# A Strand Edge, a Run of Prolines and a Nanobody

How does a binder hold a surface that offers few obvious handles? The target here is the carboxypeptidase regulatory-like domain-containing protein from Planctopirus, possibly one domain of it. Its site mixes strands, whose backbone can hydrogen-bond, with proline-rich loops, which offer greasy surface but few backbone donors. Charged residues are scattered around: Asp74, Glu91 and Lys118. A good binder has to fill the greasy parts snugly and satisfy the polar ones.

Target sequence: MFRSMFVAFVCSALLMNAGCGSADRGPQAQLTGKVTFSGQPVPEGVVQLSKVGGGAGASANISADGSFSVVLVDPLPPGEYLVLIVPPTIEDNSNPNSPPVQKPKEMEQIPPRYGNAKTSPLKVTLKEGANTADFALEPEKK

The binder is a nanobody, a single antibody domain that makes contact through its CDR loops and, here, much of its framework.

Starting nanobody: QVQLQESGGGLVQPGGSLRLSCAASGTTRTLIKMGWYRQAPGKERELVASILGLFDTDYAESVEGRFTISRDNVKNTLYLQMNSLKPEDTAMYYCRDEFSGSWGQGTQVTVSS

Predicted structure:
Amino acid sequence: MFRSMFVAFVCSALLMNAGCGSADRGPQAQLTGKVTFSGQPVPEGVVQLSKVGGGAGASANISADGSFSVVLVDPLPPGEYLVLIVPPTIEDNSNPNSPPVQKPKEMEQIPPRYGNAKTSPLKVTLKEGANTADFALEPEKK
Amino acid sequence: QVQLQESGGGLVQPGGSLRLSCAASGTTRTLIKMGWYRQAPGKERELVASILGLFDTDYAESVEGRFTISRDNVKNTLYLQMNSLKPEDTAMYYCRDEFSGSWGQGTQVTVSS
Repeated sequence: MFRSMFVAFVCSALLMNAGCGSADRGPQAQLTGKVTFSGQPVPEGVVQLSKVGGGAGASANISADGSFSVVLVDPLPPGEYLVLIVPPTIEDNSNPNSPPVQKPKEMEQIPPRYGNAKTSPLKVTLKEGANTADFALEPEKK
Repeated sequence: QVQLQESGGGLVQPGGSLRLSCAASGTTRTLIKMGWYRQAPGKERELVASILGLFDTDYAESVEGRFTISRDNVKNTLYLQMNSLKPEDTAMYYCRDEFSGSWGQGTQVTVSS
């Protein structure tokens, strides 16, 4: 009796664990690539993906060689994504009468239009499984 | 699962300031779109401010010019700087991750003379 209950409990627990481990999130995509500015690696920042139509997003840090990978982050559904390239935030402590504020690090390599959903020209369409895309950023127009 | 925890609420006189924080945990990824909501007694929960990335902000008309939403994308933390507070701003304030739909537990802001 206890052995049968343990087997059923273990089967239920294993099913819960397997279910948790293979959660019902639907088809999943991963993305790797590089970010460049005028042909040179962008050395830091965040690649942010926002699914067109809403409901999903993910991010990955940009490594010193310009590479990024969302393969190690939460799964993404397939579909079309708006891409933002965002500098890291830094803390501004210059006003002693207020708490520190957060502001974007000023980076020539990340023109502001790429960090704004209304102005970013970058998009990627992700298929289920592995995807590769590179993002070549250009200076601000005059 | 994303877990959100607000802090920084309290009792303040009209015209005063408060800064709310929302710390995210239970995820390794930077949250992309987040918002502050508030619910006064007897009223529906309403959007106060939202942010996508660092630059795409929206504000309720009643708080525009007085409140500033911002975030730290390294610490995965959302902020609401509330200046020139009015009694009408008295409410429970909640942060939300708009993509997962997760809510924080809330922090009380009370503005009274």

Residues are numbered sequentially along each chain. Every structure and every change in binding described here is computed; none has been measured in a laboratory.

At the start, the binder's Ile32 (CDR1) lies against the target's Gln48, Gly57, Ala58 and Ser59. In CDR2, Leu54 reaches Val86, Thr89 and Pro104, Phe55 covers Pro104 and Gly115, and Asp56 meets Asn116 and Ala117. Phe99 (CDR3) touches Ala56 and Gly57. From the framework, Asn73 bonds with Pro87 and Thr89. Each mutant below carries one swap, made on the baseline, the best design so far.

## CDR1 and the neighbouring Leu54

Thinking about R29S for the binder: worth it?

Probably, yes. A gain in binding is predicted, and Ser29 joins the baseline. Arg29, in CDR1, forms a salt bridge with the target's Asp74. Ser29 gives that up and instead hydrogen-bonds through its backbone to Ser59, a role that Thr30 held before. Perhaps a small residue lets the loop sit closer to the strand, which could repay the lost charge pair.

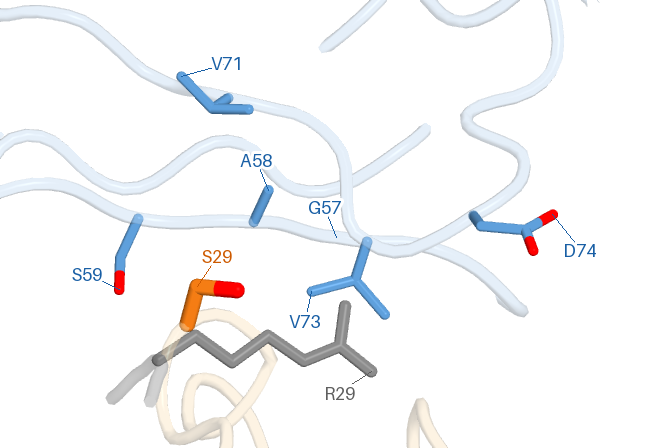
R29S, with the old side chain in gray, the new one in orange and target residues including Ser59, Val73 and Asp74 in blue. In every panel, a dashed line is a polar contact in that particular model; the text follows the consensus of the predictions, so the two can differ.

Would you keep the L54G mutant or drop it?

Drop it; binding is predicted to suffer badly. In the baseline, Leu54 of CDR2 nestles against the target's Val86 and Thr89. With glycine there, the model no longer settles on a reliable way of docking, so there are no new contacts to read. The likely reason is that glycine has no side chain with which to fill this greasy spot.

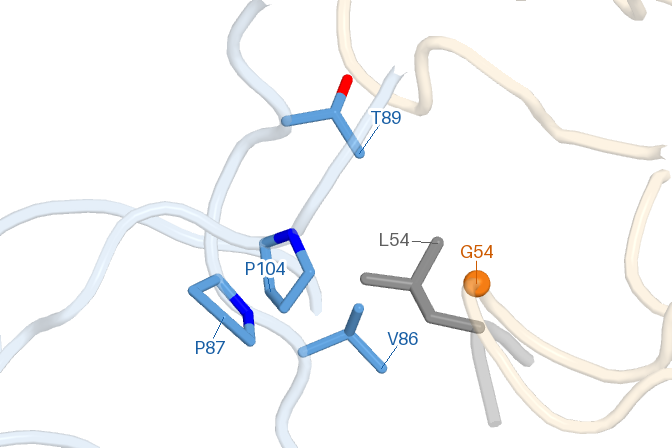
L54G, shown with the target's Val86, Pro87, Thr89 and Pro104.

Is the L31S mutant a stronger binder than the baseline?

No, much weaker, by prediction. This one is a puzzle, because Leu31 in CDR1 only grazes the target's Gln48. The serine version again yields no trustworthy docked structure. The contacts don't explain so large a loss, so the baseline keeps Leu31 and the cause stays open.

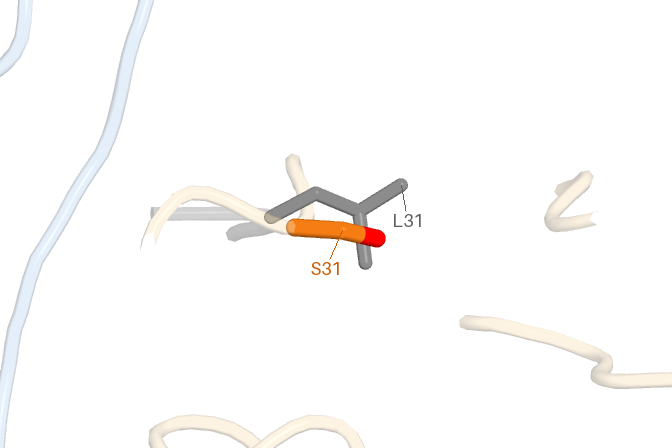
L31S, laid onto the earlier design's pose, with no target residue close enough to be drawn.

Thinking about I32D for the binder: worth it?

Probably not; binding is predicted to fall a long way. Ile32 sits at the heart of CDR1's contact, against Gln48, Gly57, Ala58 and Ser59 of the target. With aspartate, no dependable pose emerges. A plausible reason is that a negative charge is costly to bury where a greasy side chain used to sit.

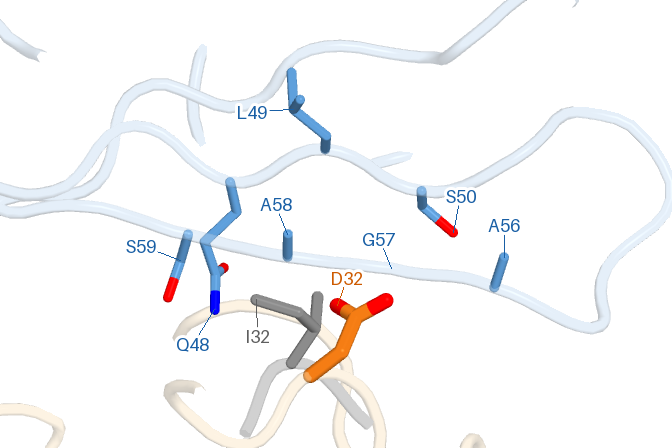
I32D, shown with target residues including Gln48, Gly57, Ala58 and Ser59.

## The outer end of CDR2, and position 29 again

Would you keep the F55Y mutant or drop it?

Keep it; binding is predicted to improve, and Tyr55 enters the baseline. Both Phe55 and Tyr55 rest on the target's Pro104 and Gly115, so the direct contacts look the same. Around them, Leu54 gains Pro104. The binder's Lys75 loses a salt bridge with Glu91, while Asp72 no longer sits near that same negative charge. These shifts pull in different directions and don't clearly account for the gain.

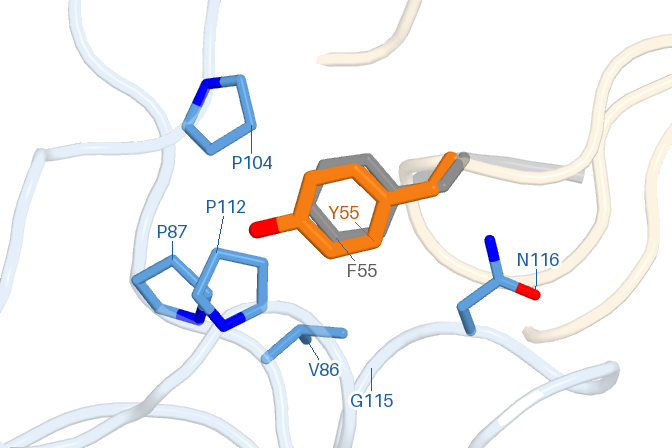
F55Y, shown with target residues including Pro104, Pro112, Gly115 and Asn116.

Is the D56R mutant a stronger binder than the baseline?

No, far weaker, according to the model. Asp56 in CDR2 touches the target's Asn116 and Ala117, and its side chain hydrogen-bonds to the backbone of Ala117. Arg56 loses that bond and lies against Ala117 and Lys118 instead. Two positive charges now sit close together, and their repulsion probably contributes to the loss.

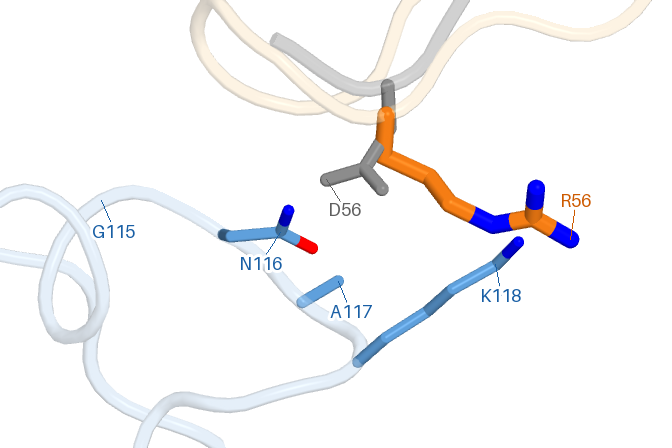
D56R, shown with the target's Gly115, Asn116, Ala117 and Lys118.

Thinking about S29W for the binder: worth it?

Probably not; binding is predicted to fall. Yet Trp29 keeps the backbone hydrogen bonds that Ser29 makes with the target's Ser59, and even adds contact with Val73. On paper that looks like a bonus. The contacts don't show what it costs, though tryptophan's sheer bulk is a reasonable suspect.

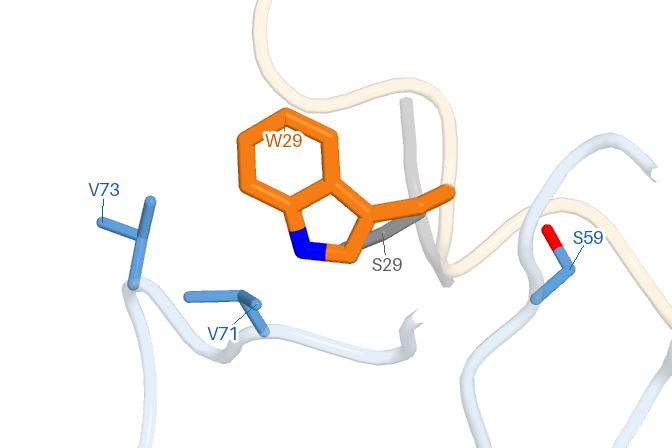
S29W, shown with the target's Ser59, Val71 and Val73.

Would you keep the G53N mutant or drop it?

Drop it; a large loss of binding is predicted. Gly53, in CDR2, comes only just within reach of the target's Gln48. Asn53 presses on Leu84, and the binder's Phe99 loses its contact with Ser50. One likely reason is that a polar amide gains little from a greasy leucine.

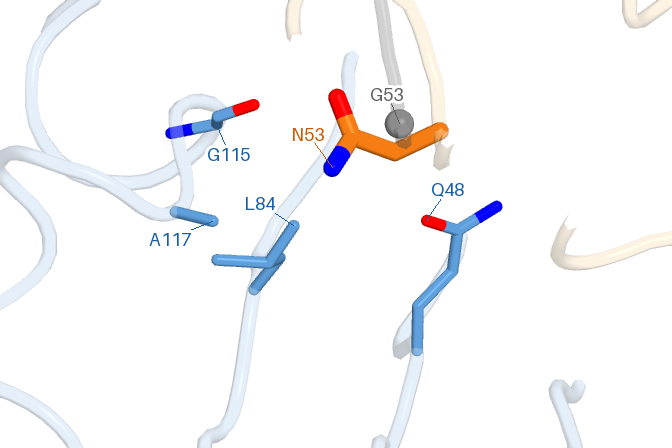
G53N, shown with the target's Gln48, Leu84, Gly115 and Ala117.

Is the S29V mutant a stronger binder than the baseline?

No, much weaker, the prediction says. Ser29 holds the target's Ser59 through its backbone, something valine could in principle do too. Instead, the model finds no docking it can trust. Valine lacks serine's polar hydroxyl, but the contacts alone don't explain a drop of this size.

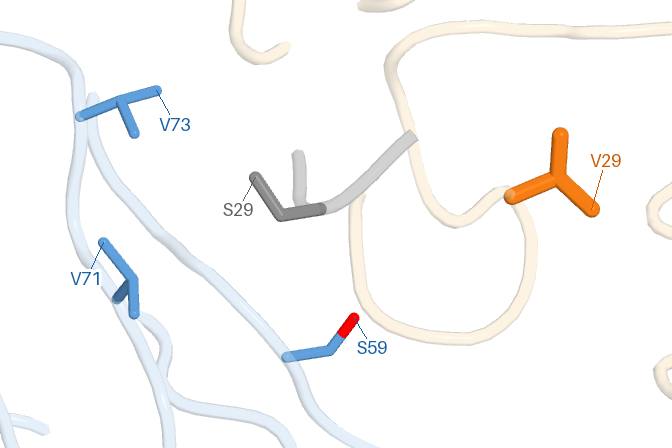
S29V, laid onto the earlier design's pose, with the target's Ser59, Val71 and Val73.

## The leucines of CDR2

Thinking about L54W for the binder: worth it?

Probably not; a steep fall in binding is predicted. Leu54 now touches the target's Val86, Thr89 and Pro104. Trp54 keeps Pro104 but trades the other two for Gln102 and Lys103. Nearby, Arg19 gains a hydrogen bond to Gln102 and Lys75 a salt bridge with Glu91, while Asp72 loses its hydrogen bond to Thr89 and Ile32 its contact with Ser59. The larger ring system probably doesn't fit the space leucine fills, and the gains don't make up for it.

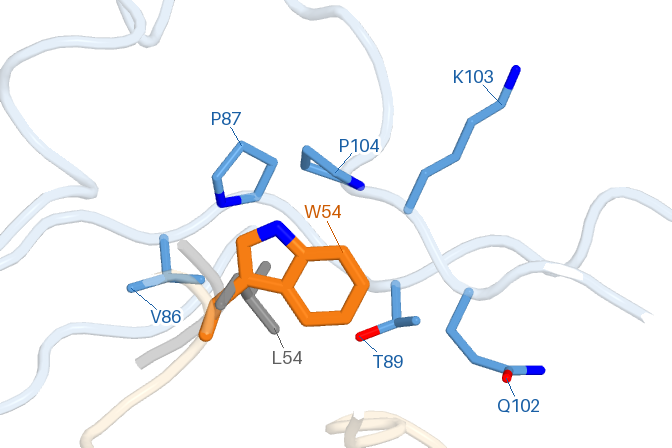
L54W, shown with target residues including Val86, Thr89, Gln102, Lys103 and Pro104.

Would you keep the L54Y mutant or drop it?

Drop it; binding is again predicted to suffer heavily. Tyr54 stays closer to the original arrangement, keeping Val86 and Pro104 of the target. It loses Thr89, however, and so does the hydrogen bond from the binder's Asp72. As with tryptophan, an aromatic ring seems too large to replace leucine here.

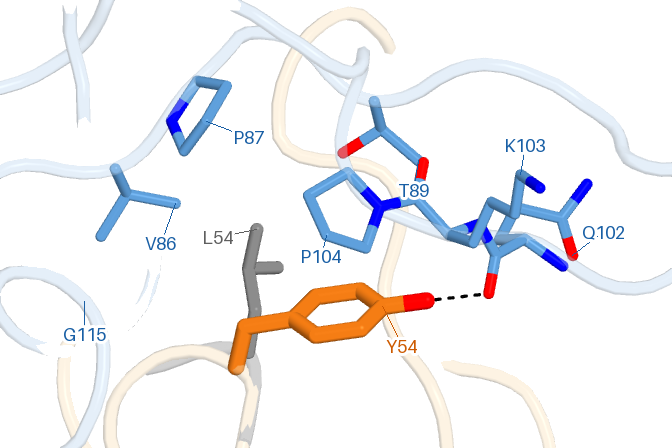
L54Y, shown with target residues including Val86, Thr89, Gln102 and Pro104.

Is the L52R mutant a stronger binder than the baseline?

No, weaker, by prediction. Leu52 in CDR2 sits at the margin of contact with the target's Leu84 and Ala117. Arg52 reaches further, with a hydrogen bond to Ser50 and contact with Ala117. Meanwhile Ile32 loses Ser59, and Asp56 loses its packing against Ala117. The new bond may simply not repay what its neighbours give up.

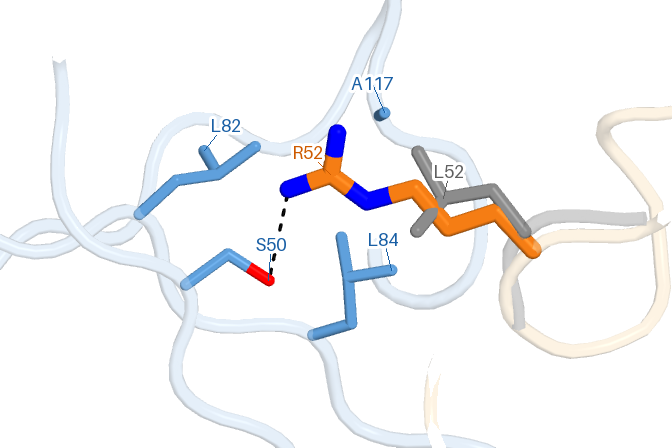
L52R, shown with the target's Ser50, Leu82, Leu84 and Ala117.

## Across the three loops

Thinking about S29G for the binder: worth it?

Probably not; binding is predicted to weaken. Gly29 makes the same backbone hydrogen bonds with the target's Ser59 as Ser29 does, so the listed contacts give no explanation. Glycine is more flexible than serine, and holding the loop in place may therefore cost more.

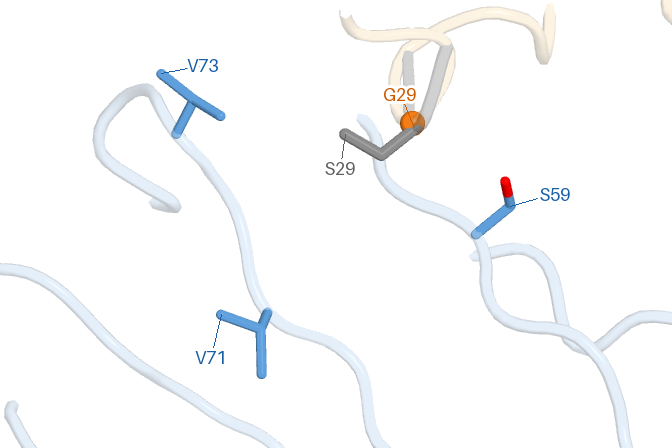
S29G, shown with the target's Ser59, Val71 and Val73.

Would you keep the I32F mutant or drop it?

Drop it; binding is predicted to fall sharply. Phenylalanine is greasy, as isoleucine is, but it lands elsewhere: Phe32 touches the target's Gln48, Ser50 and Leu84, giving up Gly57, Ala58 and Ser59. Asp56 also loses its packing on Ala117. The ring's size and shape probably prevent it from sitting where isoleucine does.

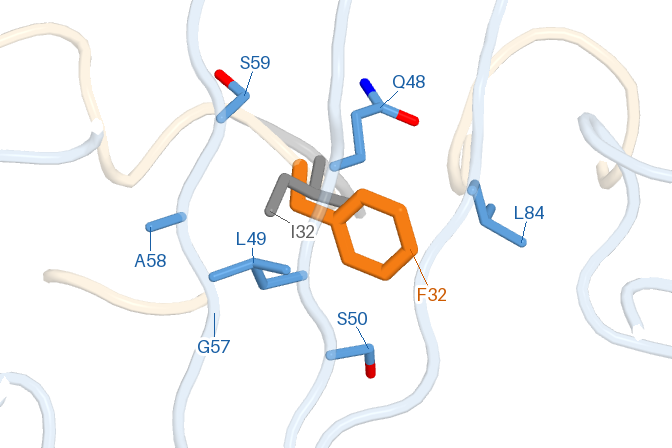
I32F, shown with target residues including Gln48, Ser50, Gly57, Ala58, Ser59 and Leu84.

Is the F99S mutant a stronger binder than the baseline?

No, weaker, the model suggests. Phe99, from CDR3, covers the target's Ser50, Ala56 and Gly57. Ser99 only skims Gly55, Ala56 and Gly57. A small polar side chain likely leaves much of that surface uncovered.

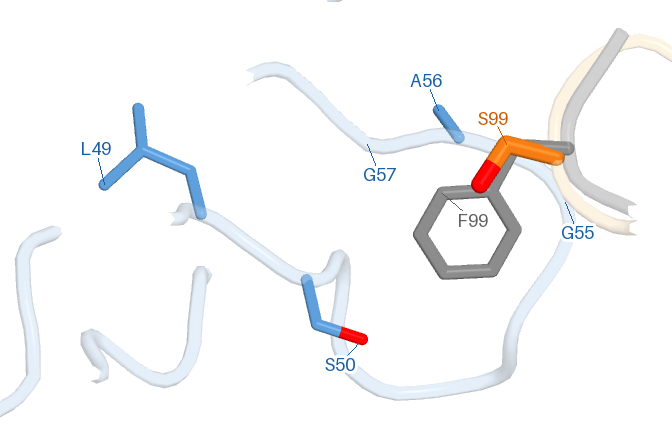
F99S, shown with the target's Leu49, Ser50, Gly55, Ala56 and Gly57.

Thinking about Y55V for the binder: worth it?

Not for binding; no real change is expected, and the baseline keeps Tyr55. Val55 leaves the target's Pro104 and Gly115 and touches Asn116 instead. An aromatic ring therefore doesn't appear essential here, and the different contacts may roughly balance.

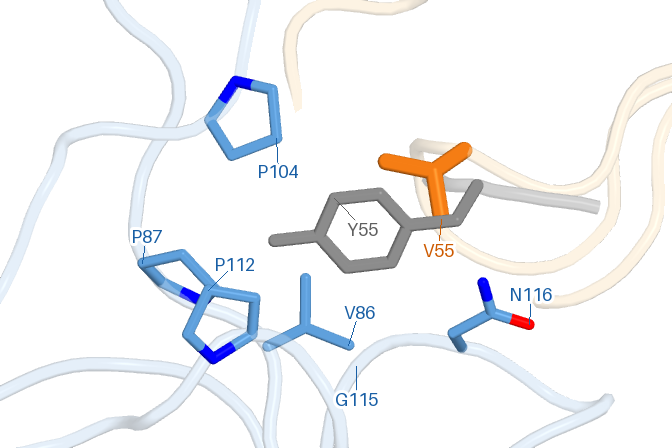
Y55V, shown with target residues including Pro104, Pro112, Gly115 and Asn116.

Would you keep the D56N mutant or drop it?

Keep it; binding is predicted to improve, and Asn56 becomes part of the baseline. It preserves what Asp56 does, touching the target's Asn116 and Ala117 and hydrogen-bonding to the backbone of Ala117. It also adds a hydrogen bond to Asn116. That extra bond, made by a neutral amide, is the likeliest source of the gain.

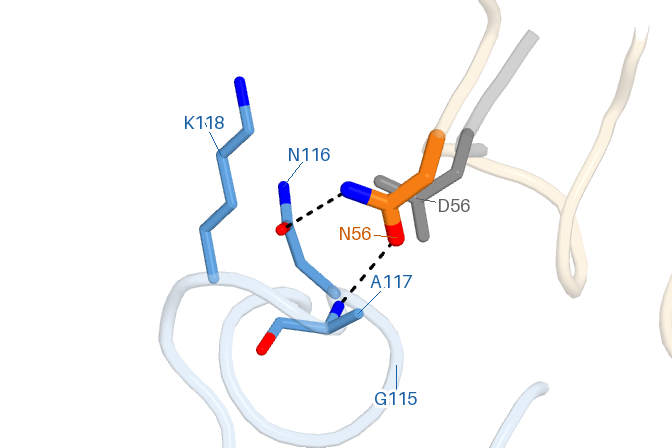
D56N, shown with the target's Gly115, Asn116, Ala117 and Lys118.

## What this target wants from a binder

The best design overall carries R29S, F55Y and D56N, and is predicted to bind far better than the starting nanobody.

Final nanobody: QVQLQESGGGLVQPGGSLRLSCAASGTTSTLIKMGWYRQAPGKERELVASILGLYNTDYAESVEGRFTISRDNVKNTLYLQMNSLKPEDTAMYYCRDEFSGSWGQGTQVTVSS

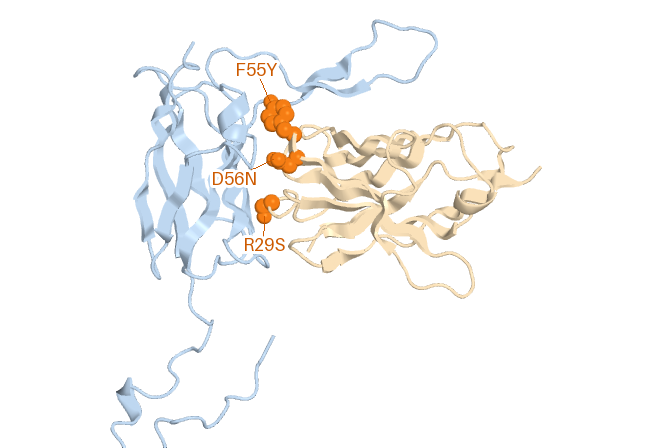
The whole final complex, with the target in pale blue, the binder in pale orange and the side chains that differ from the start as orange spheres.

The predictions favor greasy side chains of the right shape at the centre. Position 32 wants isoleucine against Gln48 and the Gly57 to Ser59 stretch; aspartate and phenylalanine both fare far worse. Position 54 wants leucine among Val86, Thr89 and Pro104, where glycine, tryptophan and tyrosine all fail by a wide margin. At position 99, phenylalanine is preferred to serine.

Beside Ser59, position 29 favors serine over arginine, tryptophan, valine and glycine. Backbone bonding alone can't be the whole story, since the weaker tryptophan and glycine mutants keep it. At position 56, a neutral asparagine that can hydrogen-bond near Asn116 and Ala117 is favored over aspartate, and a positive charge near Lys118 is best avoided. Position 55 is more forgiving: tyrosine beats phenylalanine but roughly ties with valine, so no simple rule emerges.

Light contact doesn't mean freedom to change. Leu31, Leu52 and Gly53 barely meet the target, yet the swaps tried there, to serine, arginine and asparagine, are all predicted to hurt. The framework contacts, including Asn73 with Pro87 and Thr89, are never varied, so their importance remains untested. Overall, the predictions favor keeping the well-fitted greasy core and seeking gains in small, polar adjustments at its rim.